Researcher: The target is a creatinine amidohydrolase from Bacteroidota: MKTYLLLFAALLLSAYSFAQQIPARWDELVASDFPAALAKSSKTCILPIGILEKHGPHSPLGTDLIHVREWAAHAVKSEYAVVFPDYFYGQINEARHQPGTFALPSKVIWDLLEATCDEIARNGFDKIVILNGHGGNPEFIQFFMQSLLNKRHSYAVYFYNPHGADKEYTDQYRKMHKSAIEGDQMPAKVKPRRCFTIAQI

The starting binder is a nanobody, numbered sequentially along its chain: QVQLQESGGGLVQAGGSLRLSCAASGSISSNSFTTWYRQAPGKQREWVATMFSDDFAKYASSVEGRFTLSRDNAKNTVYLQMNSLKPEDTAVYYCNLLQSSERYWGQGTQVTVSS

A model of the two together, with the target as the first chain:
Amino acid sequence: MKTYLLLFAALLLSAYSFAQQIPARWDELVASDFPAALAKSSKTCILPIGILEKHGPHSPLGTDLIHVREWAAHAVKSEYAVVFPDYFYGQINEARHQPGTFALPSKVIWDLLEATCDEIARNGFDKIVILNGHGGNPEFIQFFMQSLLNKRHSYAVYFYNPHGADKEYTDQYRKMHKSAIEGDQMPAKVKPRRCFTIAQI
Amino acid sequence: QVQLQESGGGLVQAGGSLRLSCAASGSISSNSFTTWYRQAPGKQREWVATMFSDDFAKYASSVEGRFTLSRDNAKNTVYLQMNSLKPEDTAVYYCNLLQSSERYWGQGTQVTVSS
């Protein structure tokens, strides 16, 4: 009978399906797979943001970047999204004097982040999840997202900060939102949330 | 410890100008963010503008082109120059300083724009 052949074929198809997994990293996608990756992600791109900064004499300068890269890789195992490659253009002016710190002017960081989000959206994404790996970024990113609310965009930006009390952040699923602004305008004991949250990571 | 004092509010006719001041006293970090917020009666507090530590400034679209931030480092004071004022700019304006993960707030200054 063909029963064993059908079971064997199903096992091979399952293994073949595993072998045909589309890479999550944008820089690892081939162009012919990009439309399928966009669909599979539900038009969601994760933008992991790190920094190059002295953390101590024996820690890598890219510690925050390494961590956020690992967090993004973990997140996409649970729910597929396209992951933007290494991005280390964060706010670190306070440490400009330290060896190996890579500090850009705030205007350059702002313009680059805006252009990057616009270009991600031009490629078909309508949800951008900023995954923060650097402790100096949250305030900058809050003001950045606030500025985006003042303009029409084809995309929503979500902010997720996985350090410590990040579970207190809230977010709008499909649009930029203002909940973190309310928290930032009041004493911390009144409004504990200070950043937008991600609907899903 | 940091304390903030806002000043320069008042009553002005539409089309007029005011300059708000946020004077900070105490230990001010070289990496700090000074932000103006405003709150009209019955409304949520609204972000107006932020001065970055390197003098880069960003504005809400509702005030861009009419409001300008500047800073006098010798006085530890950030100014908000408000030109072409409209009745909808009527609010209590609050100064906020963010440094070292701590937020400091002033008591607010009333701005009233009559038609």
């Amino acid at each position: 009978m063909k029963t064993y052949l059908l079971l064997f074929a199903a096992l091979l198809l399952s293994a073949y399906s595993f072998a045909q997994q589309i890479p999550a990293r944008w820089d690892e996608l081939v162009a012919s797979d990009f439309p399928a990756a966009l669909a599979k992600s539900s038009k969601t791109c994760i933008l992991p943001i790190g920094i190059l900064e002295k953390h101590g004499p024996h820690s890598p300068l890219g510690t925050d970047l390494i961590h956020v890269r690992e967090w993004a890789a973990h997140a996409v195992k649970s729910e597929y999204a396209v992951v933007f490659p290494d991005y280390f253009y964060g706010q670190i002016n306070e440490a400009r004097h330290q060896p190996g710190t890579f500090a850009l002017p705030s205007k350059v960081i702002w313009d680059l982040l805006e252009a990057t989000c616009d270009e991600i959206a031009r490629n078909g994404f309508d949800k951008i999840v900023i995954l923060n790996g650097h402790g100096g970024n949250p305030e900058f990113i809050q003001f950045f997202m606030q500025s985006l609310l003042n303009k029409r965009h084809s995309y929503a930006v979500y902010f997720y900060n996985p350090h410590g009390a990040d579970k207190e952040y809230t977010d709008q699923y499909r649009k930029m939102h203002k909940s973190a602004i309310e928290g930032d305008q009041m004493p911390a004991k009144v409004k504990p949330r200070r950043c937008f949250t991600i609907a899903q990571i | 410890q940091v304390q903030l004092q806002e000043s320069g509010g008042g009553l002005v006719q539409a089309g007029g100008s005011l300059r708000l001041s946020c004077a900070a006293s105490g230990s001010i970090s070289s990496n700090s963010f000074t932000t103006w917020y405003r709150q009209a009666p019955g409304k949520q507090r609204e972000w107006v503008a932020t001065m970055f530590s390197d003098d880069f400034a960003k504005y809400a679209s509702s005030v861009e082109g009419r409001f300008t931030l500047s800073r006098d480092n010798a006085k530890n004071t950030v100014y908000l120059q408000m030109n072409s004022l409209k009745p909808e700019d009527t609010a209590v304006y609050y100064c906020n300083l963010l440094q070292s993960s701590e937020r400091y707030w002033g008591q607010g200054t009333q701005v009233t724009v009559s038609s």

Where do they meet?

Modeller: Mainly on a helical surface of the target. Its S106, K107 and W110 face the binder's CDR2, its E139 and Q142 face CDR3, and its F143 touches CDR1 and CDR2. Nothing here is measured in a lab; structures and outcomes alike are computed.

Researcher: What happens to binding when the binder carries T50E and F56K?

Modeller: Predicted binding deteriorates sharply. These CDR2 residues start out with T50 against target F143 and F56 against target S106, K107 and W110. The variant has no reliable pose. Putting charges beside aromatic rings may be costly, but the two replacements can't be separated.

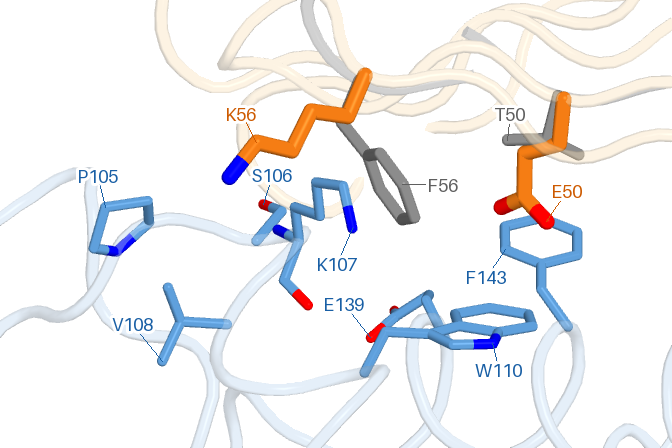
T50E and F56K laid onto the earlier pose near target S106, K107, W110 and F143, with old side chains gray, new ones orange and target residues blue. Here and below, any dashes link polar atoms that lie close in one sampled model; some don't hold up in repeat predictions, and the text doesn't count them.

Researcher: In which direction does F33Y push binding?

Modeller: Upward, by prediction, making this variant the current lead. In CDR1, phenylalanine rests on target Q91 and F143, whereas tyrosine lies against E139, F140 and F143. A ring with a polar tip plausibly suits this mixed acidic and aromatic patch, although binder N31 loses its hydrogen bond to target E94.

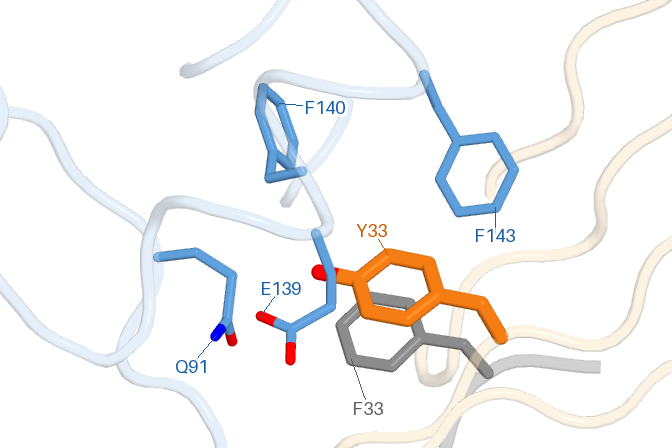
F33Y with target Q91, E139, F140 and F143.

Researcher: Does S101G make this a better binder?

Modeller: No, it's predicted to be no different, so serine stays. This CDR3 residue loses its side-chain hydrogen bond to target E139 but keeps the backbone one, suggesting that the hydroxyl is dispensable.

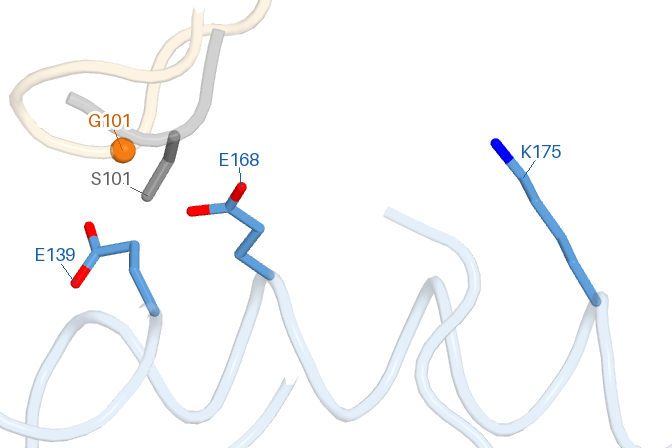
S101G with target E139, E168 and K175.

Researcher: How is the favourability of binding affected by D54S with F56N?

Modeller: It drops steeply in the prediction, and the pose becomes uncertain. In the current lead, D54 of CDR2 hydrogen-bonds to both the backbone and side chain of target S106. Serine lacks its charge and reach, while asparagine lacks the ring of F56. Either loss could be responsible.

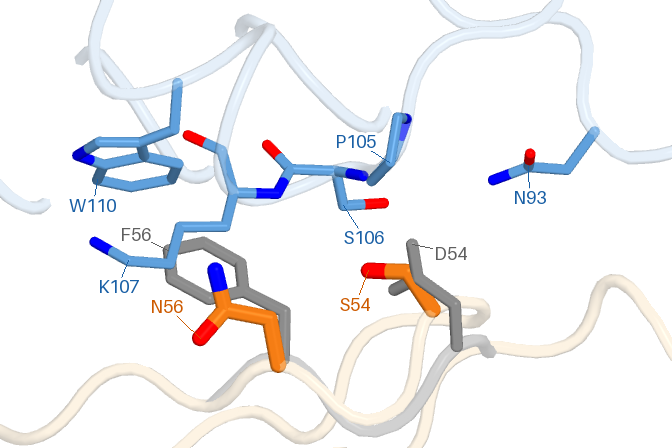
D54S and F56N laid onto the earlier pose near target S106, K107 and W110.

Researcher: Which direction does binding move with S30H and D54Y?

Modeller: Far downward, as modelled, with no dependable pose. S30 in CDR1 only grazes target E94, so I suspect the exchange of D54's compact hydrogen-bonding group for a bulky ring, though histidine may contribute.

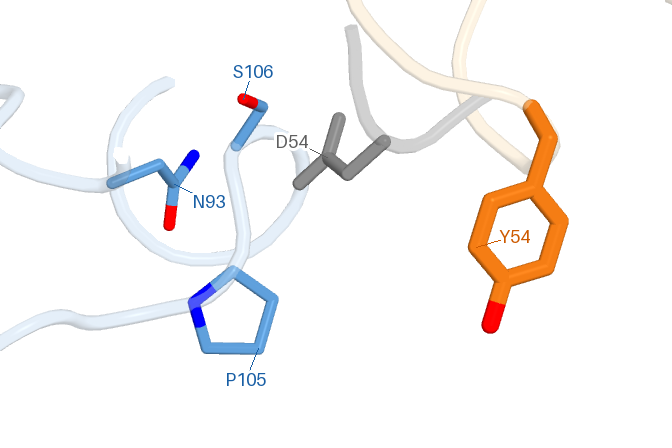
D54Y laid onto the earlier pose near target N93, P105 and S106.

Researcher: What happens with Y33F and T50R?

Modeller: Binding probably deteriorates. The pose shifts, and residue 33 keeps target E139 but loses F140 and F143. Arginine still touches target F143, which gains binder W47, F52 and K58 as neighbours but loses L98. Undoing the tyrosine might account for the drop, so arginine's share is unclear.

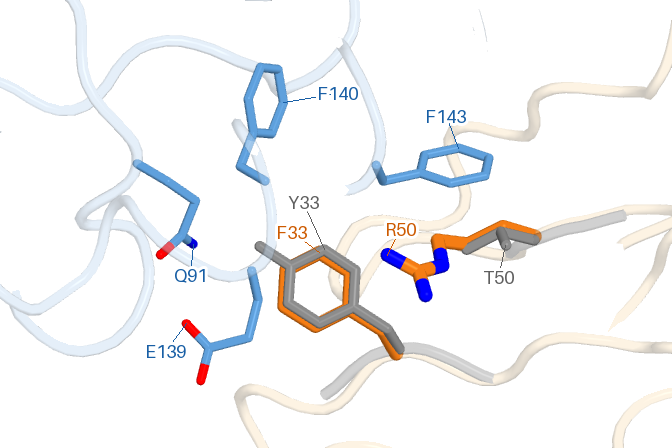
Y33F and T50R with target Q91, E139, F140 and F143.

Researcher: Which way do T50W and K58L push binding?

Modeller: Strongly downward, in the prediction. Threonine touches only target F143, while tryptophan also reaches W110, Q146 and S147. Leucine, further along CDR2, retains lysine's contact with target W110. However, binder Y33 loses target F140, so the large ring may be disturbing the packing nearby.

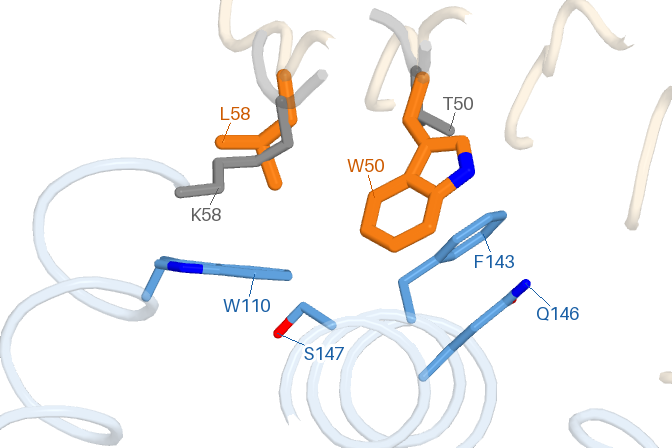
T50W and K58L with target W110, F143, Q146 and S147.

Researcher: Do S101A and R103E make a better binder?

Modeller: No, predicted binding is much the same, and neither is kept. In CDR3, residue 101 gives up its hydrogen bonds to target E139, and residue 103 its bond to target Q142. Binder K58 also comes near the like-charged target K151. Those hydrogen bonds seem to contribute little here.

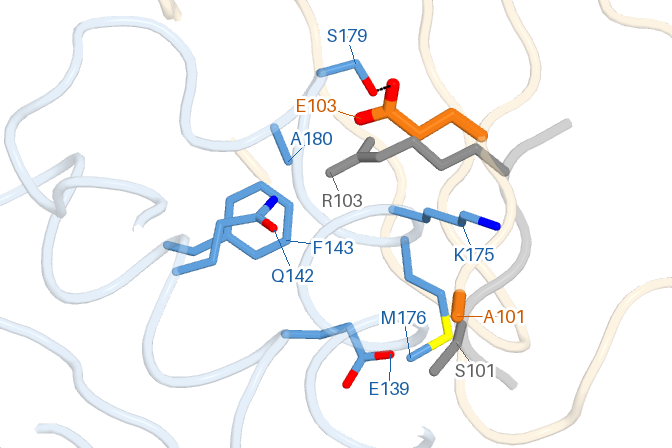
S101A and R103E with target E139, Q142 and F143.

Researcher: How do F56Q and K58A affect the favourability of binding?

Modeller: It is expected to fall greatly, and no convincing pose emerges. Both original side chains lie against target W110. Polar glutamine and tiny alanine would probably cover its broad ring poorly.

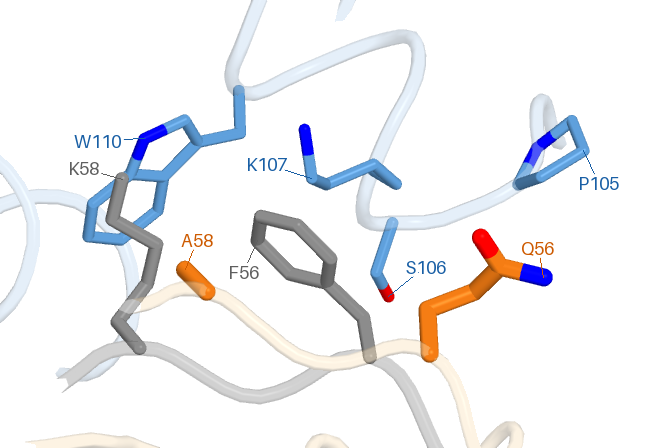
F56Q and K58A with target S106, K107 and W110.

Researcher: Where does binding move with F56R alone?

Modeller: Far downward by prediction, again without a trustworthy pose. This isolates position 56. Arginine can stack on tryptophan, but here it would bring positive charge near target K107, and it apparently can't replace the phenyl ring's fit against target S106, K107 and W110.

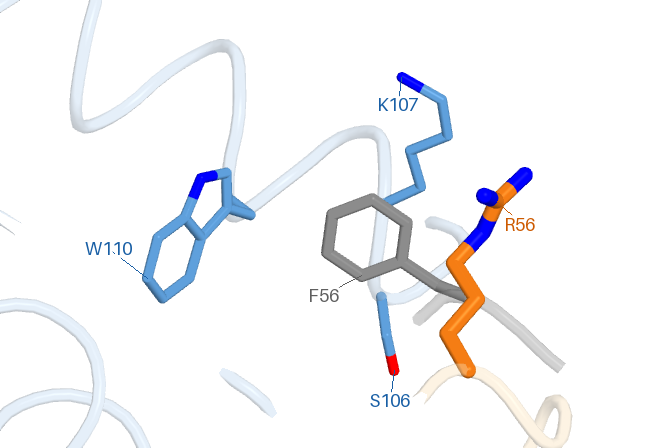
F56R with target S106, K107 and W110.

Researcher: What happens when the binder carries S30G and D54E?

Modeller: Predicted binding deteriorates badly. The pose shifts, and neither new residue holds a steady contact. The hydrogen bonds from position 54 to target S106 disappear, as does binder F52's packing there. Glutamate keeps the charge, so aspartate's shorter length may matter, although S30G clouds that inference.

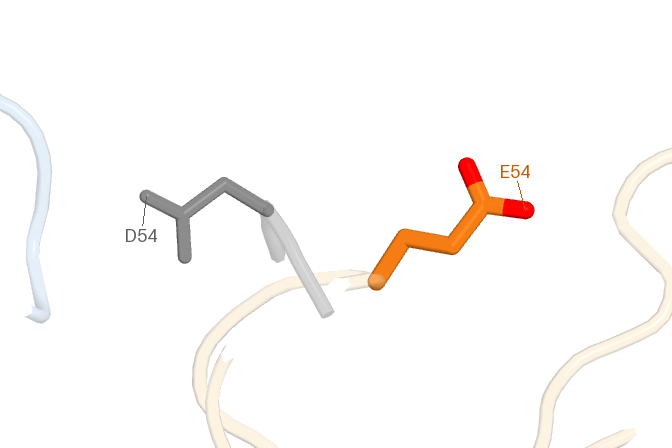
D54E, with the old binder laid onto the new pose and no target residue close enough to draw.

Researcher: In which direction do D55G and K58V push binding?

Modeller: Upward, as computed, and both join the current lead. Position 55 has no steady target contact before or after. Valine keeps lysine's packing on target W110, and binder S61 gains a hydrogen bond to target N150. Glycine may ease the CDR2 turn, or a compact, uncharged residue may suit W110; neither is tested alone.

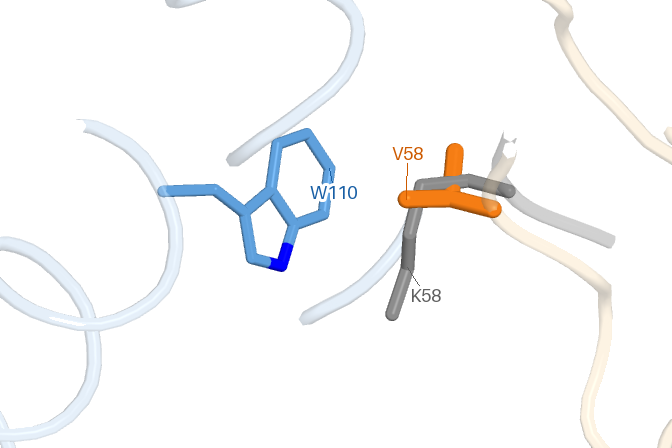
K58V with target W110.

Researcher: Do Y33V and F56Q improve the binder?

Modeller: No, it's predicted to be much worse, with no settled pose. This removes both the ring against target E139, F140 and F143 and the ring against target S106, K107 and W110. Since other variants lacking F56 fare as badly, valine's own effect is unknown.

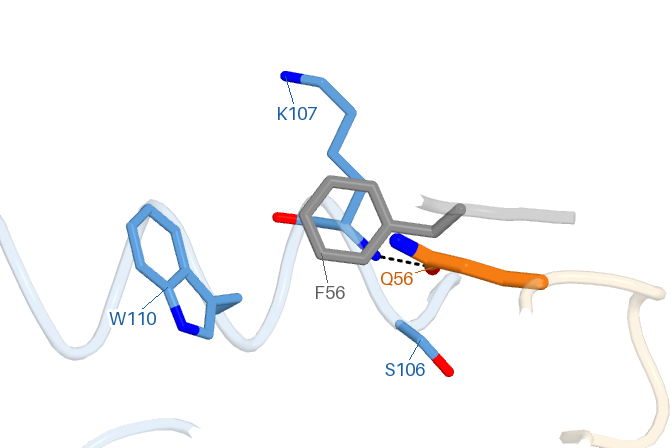
F56Q with target S106, K107 and W110.

Researcher: How is the favourability of binding affected by Y33R with T50W?

Modeller: It goes down a long way in the prediction. Arginine trades tyrosine's packing for a salt bridge to target E139, while tryptophan spreads from target F143 onto W110, E139 and F140. The pose shifts, and binder L98 loses target F143. The new contacts apparently don't compensate for the original fit.

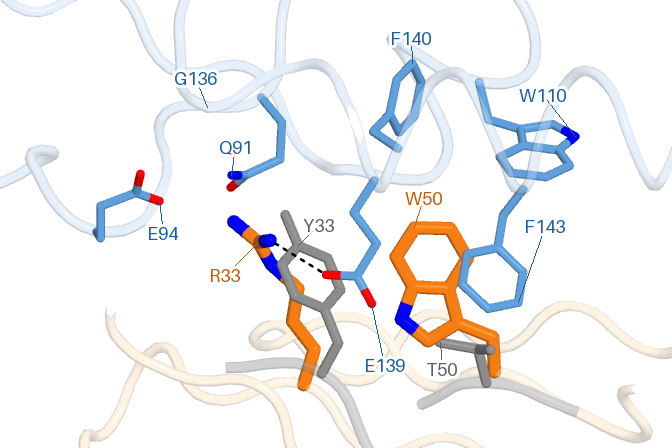
Y33R and T50W, with the old binder laid onto the new pose, near target W110, E139, F140 and F143.

Researcher: Which direction does binding move with R103F?

Modeller: Downward, as modelled. In the current lead, arginine rests on target I201. Phenylalanine finds no steady partner, and binder S101 loses its backbone hydrogen bond to target E139. Since the variant with glutamate here stays level, a poorly placed hydrophobic ring seems a likelier cause than the missing positive charge.

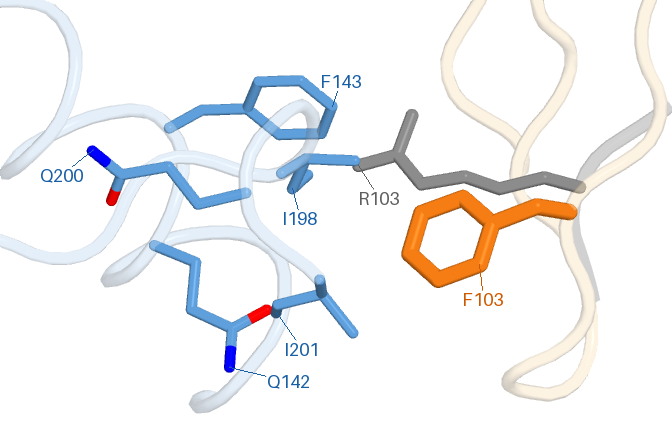
R103F with target Q142, F143 and I201.

Researcher: What happens with F52A and S101G?

Modeller: Binding probably improves, and this becomes the current lead. F52 in CDR2 lies against target S106, W110 and F140, whereas alanine only brushes S106 and F143. Glycine keeps the backbone bond to target E139. The pose shifts: binder F56 gains target F143, and binder N31 moves from target E94 to Q91 and G136, though binder T35 and S61 lose contacts. S101G alone is neutral in the earlier lead, so removing the ring may be what lets the binder settle.

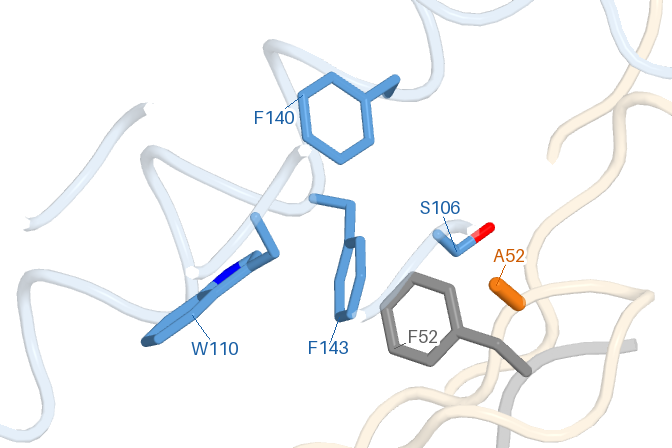
F52A with target S106, W110, F140 and F143.

Researcher: Which way does G101L push binding?

Modeller: Nowhere; predicted binding stays put, and glycine remains. Leucine preserves the backbone hydrogen bond and adds packing on target P138 and E139, to no evident benefit. This position seems tolerant.

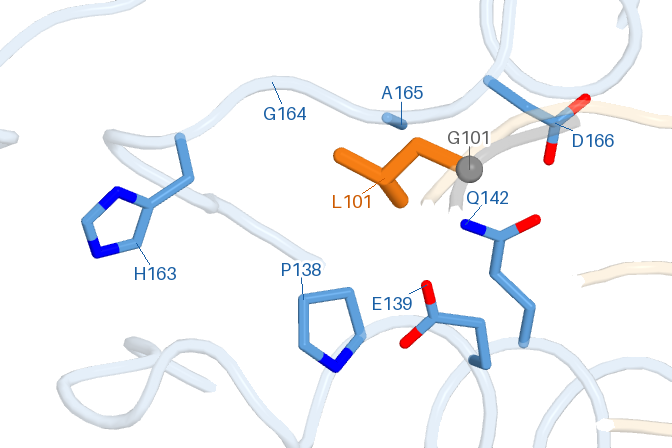
G101L with target P138, E139 and Q142.

Researcher: Do T50L and F56Y make a better binder?

Modeller: No, a far worse one by prediction. Leucine still touches target F143. Tyrosine keeps target S106, K107 and W110 but loses F143, while binder V58 loses target S147 and binder L98 loses target Q142. Both replacements add bulk and may spoil a close fit, but neither can be singled out.

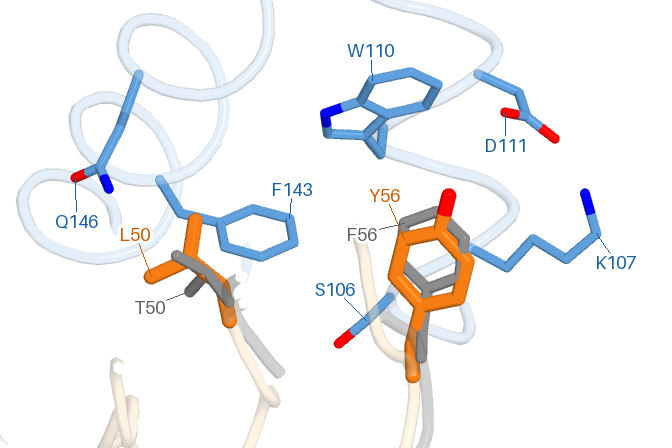
T50L and F56Y with target S106, K107, W110 and F143.

Researcher: Which design is best overall?

Modeller: The one carrying F33Y, F52A, D55G, K58V and S101G. It is predicted to bind far better than the start, with a confidently modelled interface: QVQLQESGGGLVQAGGSLRLSCAASGSISSNSYTTWYRQAPGKQREWVATMASDGFAVYASSVEGRFTLSRDNAKNTVYLQMNSLKPEDTAVYYCNLLQSGERYWGQGTQVTVSS

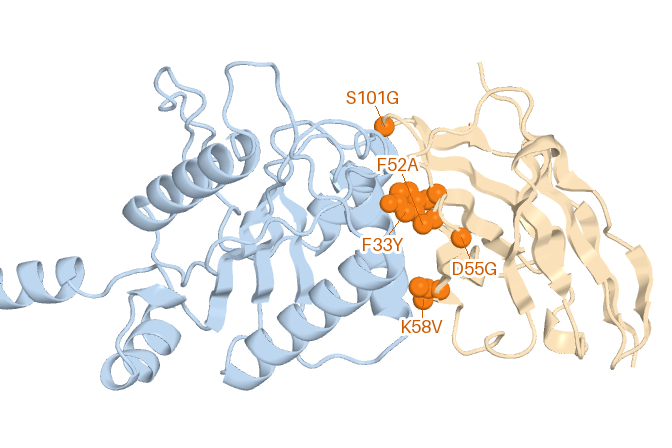
The final complex, target pale blue and binder pale orange, with side chains that differ from the start as orange spheres.

Researcher: So what does this target want from a binder?

Modeller: The predictions favor close packing around target W110 and F143. That means phenylalanine at binder position 56, tyrosine at 33 against target E139, F140 and F143, and aspartate at 54 to hydrogen-bond with target S106. They also favor compact neighbours: threonine at 50, alanine at 52, glycine at 55 and valine at 58, although the evidence for these and for D54 comes from paired replacements.

Around that core, binder N31 reaches target Q91 and G136, W47 meets target Q146, S147 and N150, and CDR3 holds target E139 through backbone hydrogen bonds, leaving the side chain at 101 fairly free. The predictions argue against charged or polar replacements at 56, larger residues at 50, changing 54, and phenylalanine at 103. Extra contacts alone don't bring better predicted binding, especially when they come at the expense of the packing around target F140 and F143.